# Exploring an antibody interface with a Maritalea N-acetyltransferase domain

The target is an N-acetyltransferase domain-containing protein from Maritalea, possibly just one domain of it, and the binder is an antibody Fv. All structures and effects here come from computer prediction, and none has experimental confirmation.

Target sequence: MLIRRTRADDVSGLKAMLQQVWHQTYAPFLGRARVDQLTTMWHTPEKQAAETTAENCVSLVAENIDDIVGHALVADEGEGHLHLRRLYLQATYHGHGVGAQLLNAALSAFPQGRSVRLEVYENNARAVAFYRAQGFAVCEKLRDEFADDELYEFRMIKAL

Starting design: VH: QVQLVQSGAEVKKPGASVKVSCKASGYSFLEHYMHWVRQAPGQRLEWMGDILPFFGKTGYNQKFKGRVTITRDTSASTAYMELSSLRSEDTAVYYCARSEIFGMASWGQGTLVTVSS VL: DIVMTQSPLSLPVTPGEPASISCRSRQSLQSPFGLNYLAWYLQKPGQSPQLLIYKASDRASGVPDRFSGSGSGTDFTLKISRVEAEDVGVYYCFQSFQLPYTFGGGTKLEIK

The two are predicted to dock like this:
């Protein structure tokens, strides 16, 4: 398992991995059609390519031989206030500490980091439990603006 | 609308302490560092320290180590800066400022603290 | 502590003319990704400081486009393409790369 910076030639493999993980993670409570809509809207190849060169972002992949199996994206939103925008790992690699390694590698890229926040659906119990174990605490509960149902996200924060 | 409203001007004698308050509104108080910056007459701005209100975690400029204490009251959305063992050179305007994306975009109105014998 | 040096200290300008302010840091303010932790503030007479520029070159919300920032690493410049009377005040550069955060000494812009 190699954790490294995302390269421009990773973008197609990364898109494929993210689409798979999003469906596995979110389809049970968002529905498949909704996940397709969101991935089309937010996970375009153009955005993913731009993130590999953005001056305030670190984009990492976890690679097993020739396969991208995980991804992290962290942005400095100013003065070391970091935003964990993405942290995803294929289910077959869960339970081996790879998620924590990927998170820590991404955060370590910002030695000036003072805090990190994220948003996670409350229905994603596994991710919520993972972030609590990593020292994040819920500071706000937000209604999802793209859901017709009462669907909520937790905003979680960690001091660095 | 983000607002930071500070407590009023104070006059102190050398050796005393002062505690300045900064009441925040219009944003999520807990999630953003609150900075304290001072400016002596005719001098540059000087960063004193900050606090992340959710955890109460502070950072201090070593120049003020042992004399400055930054705290908050999460239920009142208020940050505090206390400076002890005051000297005449501590006469300054003291500002609170909230971290925003890539800068301190919101500032309090300033609190003049005058230290005179 | 990262020392921040500004020049000039005083800048008299005729209205409508350009102005340029320099800021130099003793250490690089650039992250490994190229992000510059450098901001510019204006303090108008009797007022609190206001953010003008962040990330060395990005204008804060509501700041007129006559203000521009440039530079990287250790050398940074704030430019005003056409000075207006409302631009009077003291300009400060500020680094947020490393604690303790530090300001430059200030540049007083005046209308002559």
């Amino acid at each position: 398992m190699l954790i490294r910076r995302t390269r421009a030639d990773d973008v197609s493999g990364l898109k494929a991995m993210l689409q798979q993980v999003w469906h596995q993670t979110y389809a049970p409570f968002l529905g498949r059609a909704r996940v397709d809509q969101l991935t089309t809207m937010w996970h375009t190849p153009e955005k993913q390519a731009a993130e590999t060169t953005a001056e305030n972002c670190v984009s990492l992949v976890a690679e097993n031989i020739d396969d991208i199996v995980g991804h992290a994206l962290v942005a400095d939103e100013g003065e070391g206030h970091l935003h964990l925008r993405r942290l995803y790992l294929q289910a077959t690699y869960h339970g081996h500490g790879v998620g924590a390694q990927l998170l820590n590698a991404a955060l370590s890229a910002f030695p000036q980091g003072r805090s990190v926040r994220l948003e996670v659906y409350e229905n994603n119990a596994r991710a919520v439990a993972f972030y609590r174990a990593q020292g994040f605490a819920v500071c706000e509960k937000l209604r999802d603006e793209f859901a017709d149902d009462e669907l909520y996200e937790f905003r979680m924060i960690k001091a660095l | 609308q983000v607002q930071l409203v500070q407590s009023g001007a104070e006059v102190k004698k050398p050796g005393a302490s002062v505690k300045v308050s900064c009441k925040a509104s219009g944003y999520s108080f807990l999630e953003h560092y609150m900075h304290w910056v001072r400016q002596a007459p005719g001098q540059r701005l000087e960063w004193m320290g900050d606090i992340l209100p959710f955890f109460g975690k502070t950072g201090y400029n070593q120049k003020f180590k042992g004399r400055v204490t930054i705290t908050r009251d999460t239920s009142a959305s208020t940050a505090y800066m206390e400076l002890s063992s005051l000297r005449s050179e501590d006469t300054a305007v003291y500002y609170c400022a909230r971290s925003e994306i890539f800068g301190m975009a919101s500032w309090g109105q300033g609190t003049l603290v005058t230290v005179s014998s | 502590d990262i020392v921040m040096t500004q020049s000039p200290l005083s800048l008299p300008v005729t209205p409508g003319e350009p102005a340029s302010i320099s800021c130099r840091s003793r250490q690089s303010l650039q992250s490994p990704f190229g992000l510059n932790y450098l901001a510019w503030y204006l303090q108008k007479p009797g007022q609190s400081p206001q953010l003008l520029i962040y990330k060395a070159s990005d204008r804060a919300s509501g700041v007129p486009d006559r203000f521009s920032g440039s530079g990287s690493g250790t050398d940074f410049t704030l430019k005003i393409s056409r000075v207006e009377a409302e631009d009077v005040g003291v300009y400060y550069c500020f680094q947020s790369f490393q604690l303790p955060y530090t300001f430059g000494g200030g540049t007083k812009l005046e209308i002559k």

Numbering runs sequentially along each chain. In the starting design, heavy-chain L52, F54 and F55 lie against target strands containing A137 to C139 and I157 to A159. Heavy-chain Y33 and D50 and light-chain L99 and Y101 surround the target's loop residue R114. CDR-H3 meets the target's D76 to H81 stretch, while CDR-L1 reaches its R5, N56, D76 and Q112.

Each design is compared with the parent sequence, meaning the best one so far.

## Heavy-chain F55->Y

F55, in CDR-H2, packs against target I157, K158 and A159. With F55->Y, the binder is predicted to hold the target more firmly. Tyrosine preserves that packing and adds hydrogen bonds to the target backbone at G135 and I157, so the site seems to suit an aromatic ring with a polar tip. This design becomes the parent sequence.

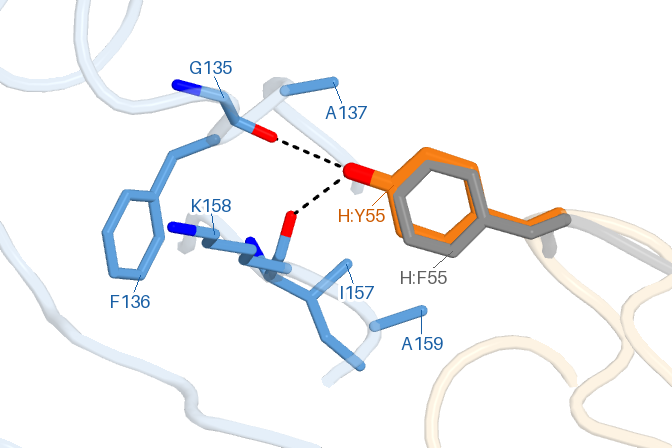
Heavy-chain F55->Y beside target G135 and I157 to A159, with the old side chain gray, the new one orange and target residues blue. Throughout, dashed lines are the polar contacts of just the one model drawn; the text goes by what most predictions agree on, which may be fewer bonds.

## Light-chain L99->P/Y101->Q

Both CDR-L3 residues contact target R114, L99 by packing and Y101 by a hydrogen bond. The pair of substitutions is expected to make a far poorer binder, and no reliable complex emerges. Proline may distort the loop and glutamine may fail to reach the arginine, but their effects cannot be separated. The parent sequence stays.

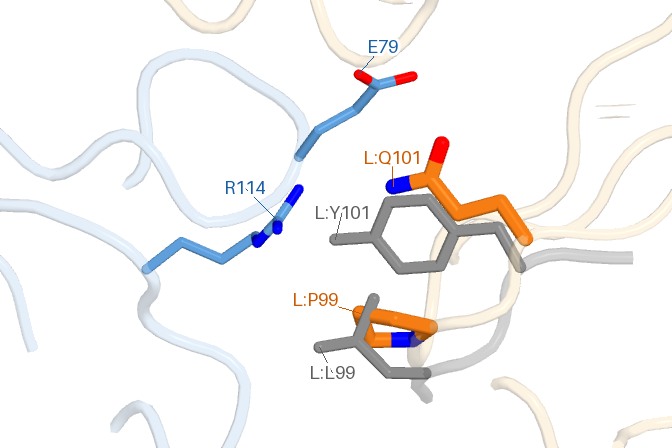
Light-chain L99->P/Y101->Q near target E79 and R114.

## Heavy-chain E31->T/I101->T

E31, in CDR-H1, packs and forms a salt bridge with target R155, but also sits near the like-charged E140. I101, in CDR-H3, only grazes target E77 and G78. If E31->T/I101->T is introduced, the predicted verdict is improvement.

Both threonines make only faint contact, and the heavy-chain G103 backbone gains a hydrogen bond to target E79. Some contacts disappear, including that of heavy-chain Y55 with target G135. Relieving repulsion from E140 may outweigh the lost salt bridge, though either substitution could be responsible. Both are carried forward.

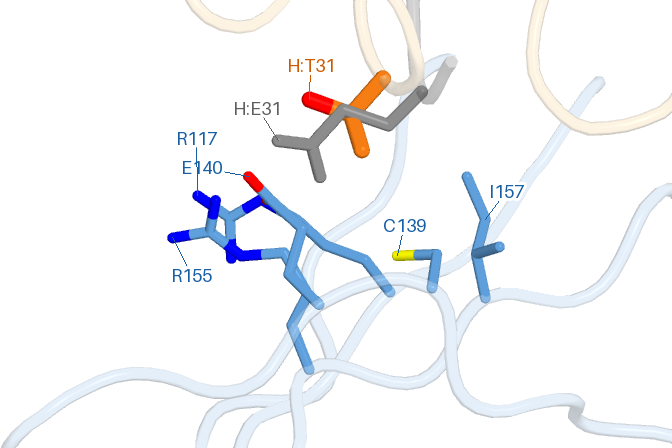
Heavy-chain E31->T near target C139, E140, R155 and I157.

## Light-chain D58->N/Q98->K

Neither D58 in CDR-L2 nor Q98 in CDR-L3 touches the target consistently. When it comes to D58->N/Q98->K, modelled binding stays about where it was. The new residues also lack steady contacts, which probably explains why the shift in charge matters little, although light-chain Y37 regains packing against target D76. Neither substitution is kept.

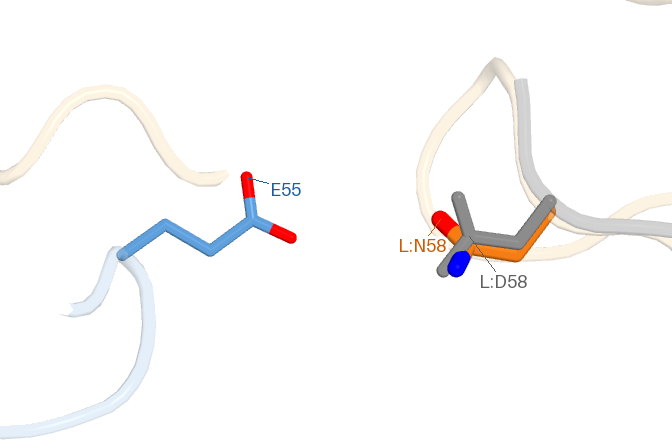
Light-chain D58->N with target E55.

## Heavy-chain M104->R and light-chain L35->I

M104, in CDR-H3, brushes target E79, while L35, in CDR-L1, packs against target E55 and N56. After these substitutions, the binder is predicted to bind more tightly.

Isoleucine keeps the same partners, and arginine finds no steady one. Elsewhere, heavy-chain H35 gains a hydrogen bond to target E79, heavy-chain L52 recovers target A159, and light-chain P32 meets target P111. Heavy-chain F102 and G103 lose contacts. The benefit may come from the loops resettling, with neither substitution clearly responsible. Both enter the parent sequence.

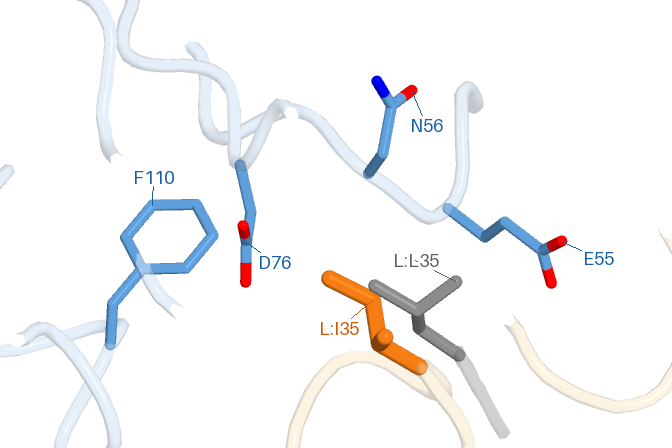
Light-chain L35->I near target E55, N56, D76 and F110.

## Heavy-chain T31->Y/Y55->G

T31 now packs against target I157. Y55 covers target I157 to A159 and hydrogen-bonds to the I157 backbone. In this binder, T31->Y/Y55->G sharply reduces predicted binding, leaving no dependable pose. Glycine removes the whole side chain from that strand, and tyrosine may crowd position 31. The design is set aside.

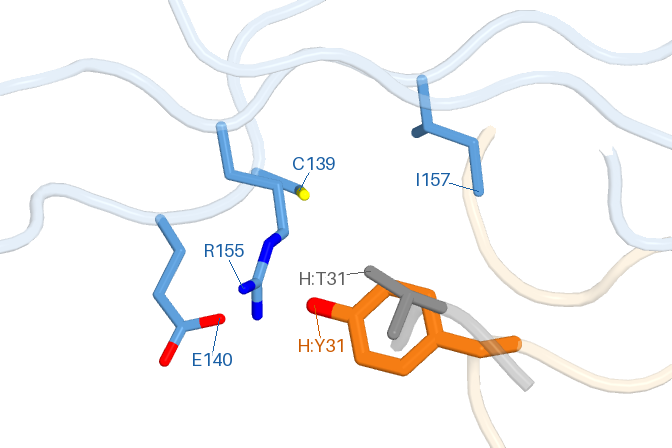
Heavy-chain T31->Y near target C139, E140, R155 and I157.

## Heavy-chain Y55->K/E100->V

Y55 rests on the same target strand. E100, in CDR-H3, packs against target E79 despite their like charges, and hydrogen-bonds to it through its own backbone. With Y55->K/E100->V, the binder is expected to hold the target far less firmly, and its placement becomes uncertain. Flexible, charged lysine is probably a poor stand-in for a ring, while branched valine could disturb the loop. The parent sequence is unchanged.

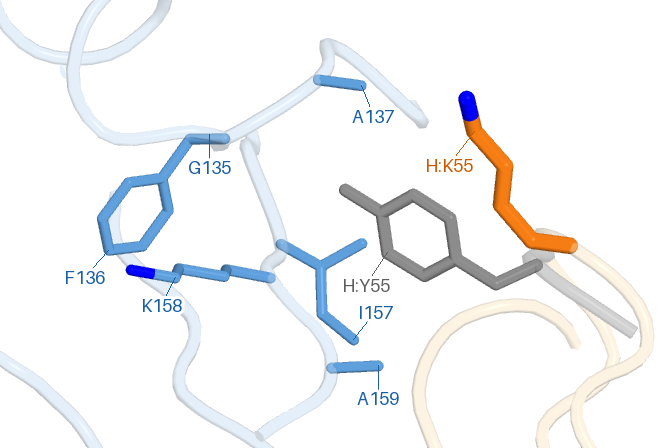
Heavy-chain Y55->K beside target G135 and I157 to A159.

## Heavy-chain Y33->K/Y55->S

Y33, in CDR-H1, packs against target R114 and hydrogen-bonds to its backbone, while Y55 covers target I157 to A159. This combination is modelled as a much poorer binder, with no trustworthy pose. Lysine would bring positive charge beside the arginine, and serine offers a hydroxyl without a ring. Every design lacking an aromatic at heavy-chain 55 has fared badly, though each carried another substitution. This one is dropped too.

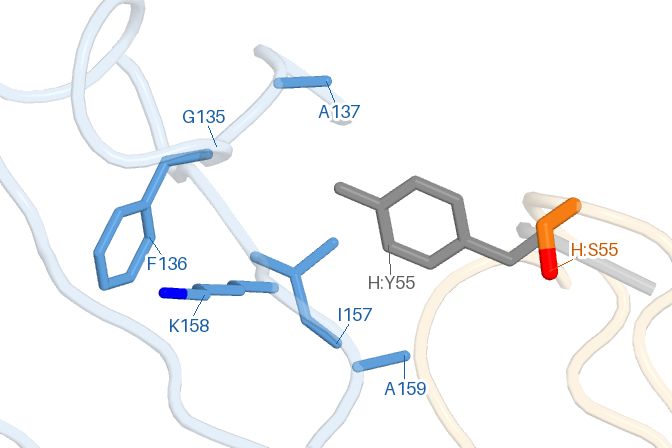
Heavy-chain Y55->S overlaid on the parent's pose, beside target G135 and I157 to A159.

## Heavy-chain F54->W/E100->Y

F54, in CDR-H2, packs against target A137, V138, C139 and I157, and E100 adjoins target E79. If both are replaced this way, the computed verdict is severe impairment. No convincing complex forms in the model. Both new side chains are bulkier, so crowding at either site is plausible. Neither is adopted.

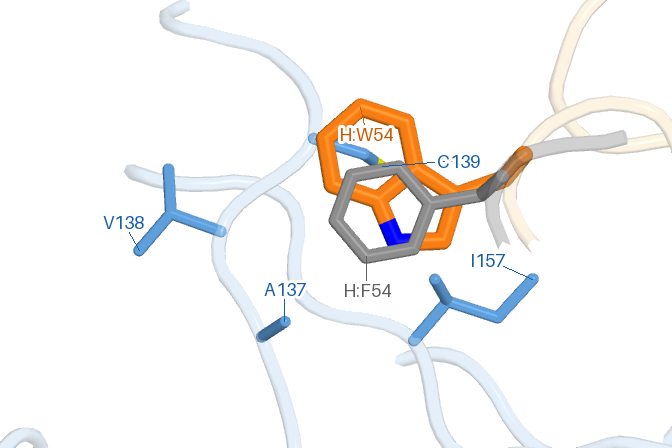
Heavy-chain F54->W against target A137 to C139 and I157.

## Light-chain Y101->F

Y101 hydrogen-bonds to target R114, and this substitution removes only its hydroxyl. With that change, predicted binding gets much worse. Phenylalanine hardly reaches R114. Packing shifts elsewhere too, with heavy-chain F102 regaining target D76 and G78 and light-chain Y37 losing target Q112. Because the substitution stands alone, it argues strongly that the hydroxyl helps secure the arginine. Tyrosine stays.

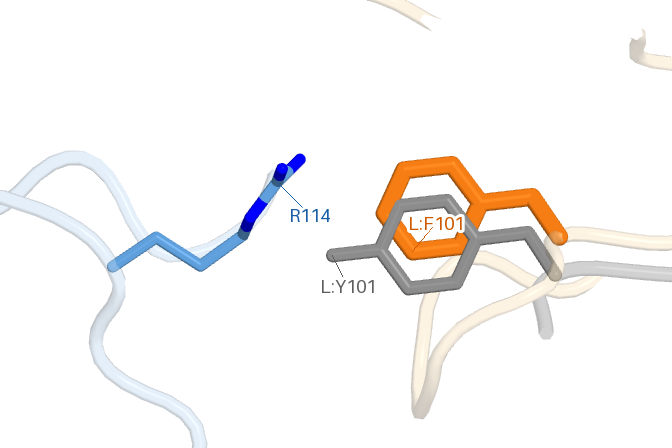
Light-chain Y101->F beside target R114.

## Light-chain Y37->F

Y37, in CDR-L1, hydrogen-bonds to target D76 and packs against target Q112. After Y37->F, the binder is expected to bind far more loosely, and the model cannot place it with confidence. The ring alone appears insufficient, probably because the D76 carboxylate loses a hydrogen-bond donor. The parent sequence keeps Y37.

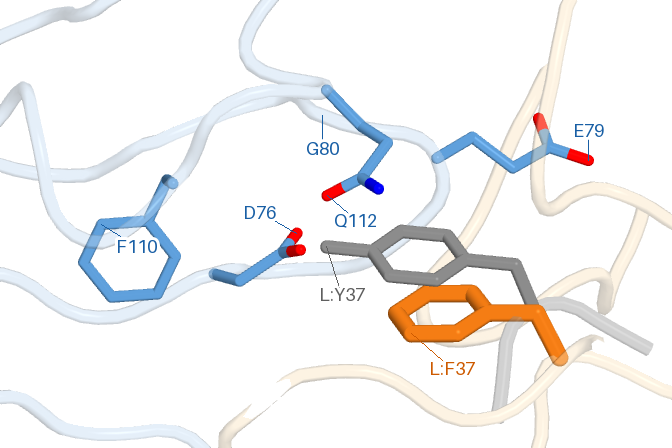
Light-chain Y37->F near target D76, E79 and Q112.

## Heavy-chain D50->Y/L52->S

In CDR-H2, D50 forms a salt bridge with target R114, and L52 packs against target I157 and A159. D50->Y/L52->S greatly reduces expected binding and yields no reliable pose. The design gives up both a complementary charge and a hydrophobic contact, and either loss might suffice. It is not carried forward.

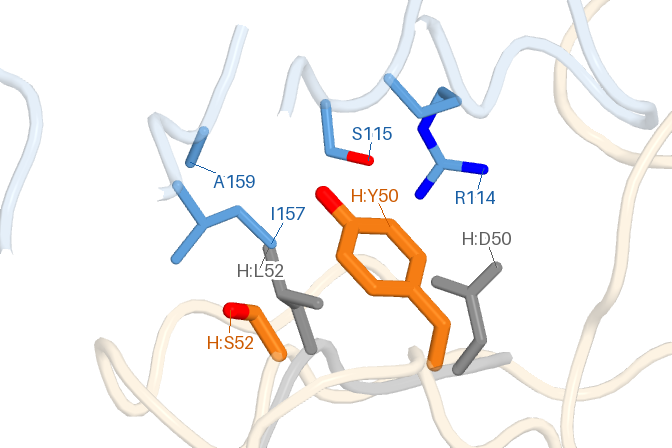
Heavy-chain D50->Y/L52->S overlaid on the parent's pose, near target R114, S115, I157 and A159.

## Light-chain P32->S/D58->N

P32, in CDR-L1, packs against target P111, while D58 has no steady partner. With P32->S/D58->N, the binder is predicted to grip the target more firmly.

Neither new residue makes a steady contact. Light-chain K55 gains a hydrogen bond to the target D76 backbone, and heavy-chain S99 loses one to target E79. These contacts do not clearly explain the gain. D58->N appeared earlier in a neutral pair, which hints at a role for serine without isolating it. Both substitutions are kept.

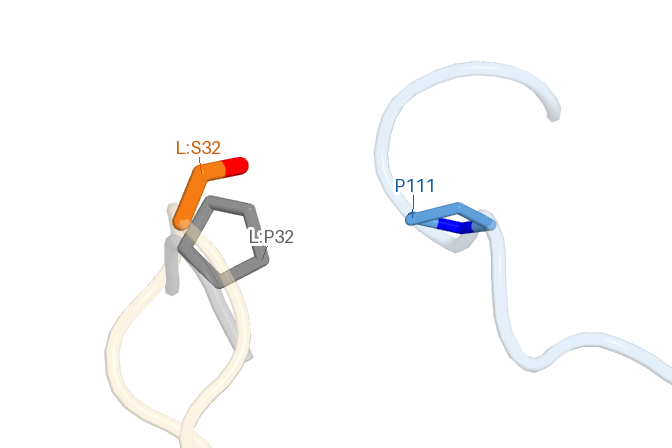
Light-chain P32->S beside target P111.

## Heavy-chain Y33->D and light-chain Y37->N

Y33 packs against target R114 and bonds to its backbone, while Y37 engages target D76 and Q112. Replacing both is predicted to give a far poorer binder.

Aspartate forms a salt bridge with R114 and both packs and hydrogen-bonds with target H81. Asparagine, however, makes no steady contact, and heavy-chain L52 loses target A159. The lost bond to D76 is a plausible cause, as with Y37->F, though losing the Y33 ring may contribute. A new salt bridge does not guarantee a better design, and the parent sequence stands.

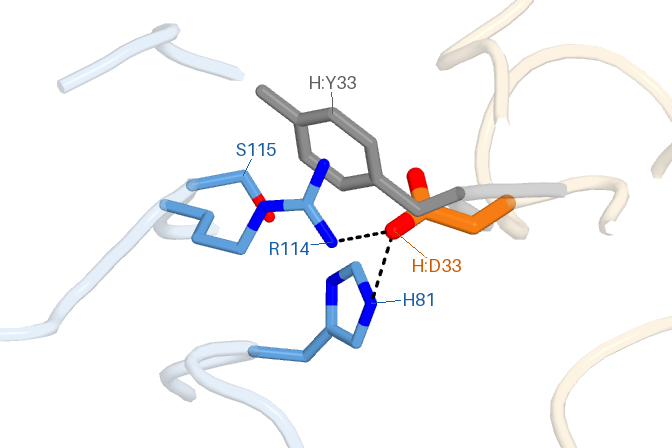
Heavy-chain Y33->D near target H81, R114 and S115.

## Heavy-chain L52->Y/F54->M

L52 and F54 share target I157, with L52 also touching A159 and F54 covering A137 to C139. If L52->Y/F54->M is introduced, the prediction is major impairment, without a credible pose. Tyrosine may be too large for the leucine's space, and methionine lacks phenylalanine's flat face. Neither is retained.

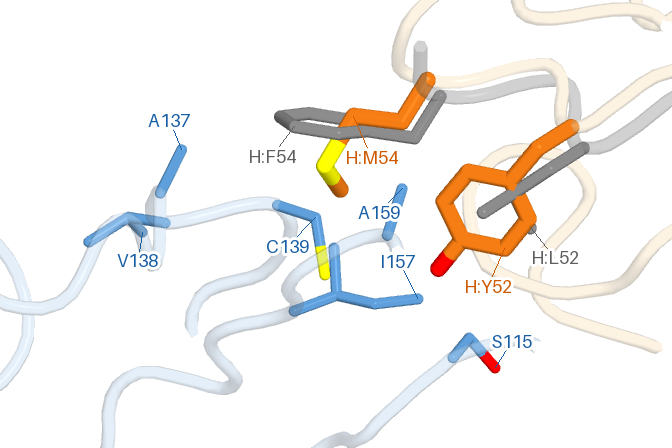
Heavy-chain L52->Y/F54->M overlaid on the parent's pose, near target A137 to C139, I157 and A159.

## The resulting design and what the target favors

The best design carries heavy-chain E31->T/F55->Y/I101->T/M104->R and light-chain P32->S/L35->I/D58->N. It is predicted to bind far better than the start, with a confidently modelled interface.

Final design: VH: QVQLVQSGAEVKKPGASVKVSCKASGYSFLTHYMHWVRQAPGQRLEWMGDILPFYGKTGYNQKFKGRVTITRDTSASTAYMELSSLRSEDTAVYYCARSETFGRASWGQGTLVTVSS VL: DIVMTQSPLSLPVTPGEPASISCRSRQSLQSSFGINYLAWYLQKPGQSPQLLIYKASNRASGVPDRFSGSGSGTDFTLKISRVEAEDVGVYYCFQSFQLPYTFGGGTKLEIK

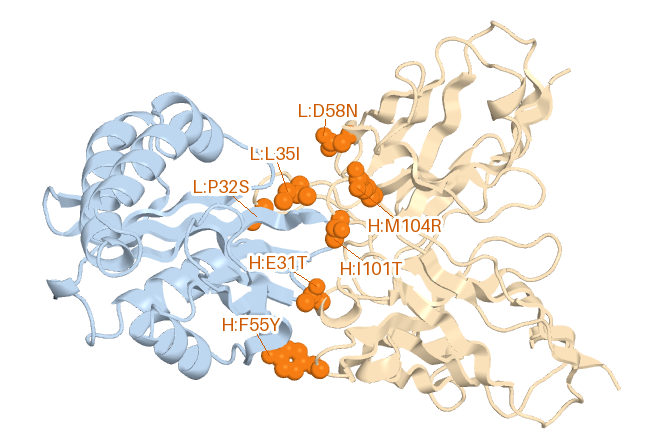
The final complex, with the target pale blue, the binder pale orange and side chains that differ from the start as orange spheres.

The clearest predicted preferences come from single substitutions, each favoring tyrosine over phenylalanine: light-chain 37 facing target D76, light-chain 101 facing target R114, and heavy-chain 55 along target I157 to A159.

Paired substitutions give less certain support to the rest. Around target R114, the predictions favor keeping acidic heavy-chain D50, aromatic heavy-chain Y33 and hydrophobic light-chain L99. The target strands around I157 appear to want closely fitted hydrophobic residues, namely heavy-chain L52 and F54. Target E79 is met by heavy-chain H35 and E100, and both designs replacing E100 fare badly despite its like charge.

The predictions leave room for change at lightly engaged positions, such as heavy-chain 31, 101 and 104 and light-chain 32 and 58. They argue against removing the light-chain tyrosine hydroxyls, giving up the ring at heavy-chain 55, or reshaping the hydrophobic CDR-H2 contacts.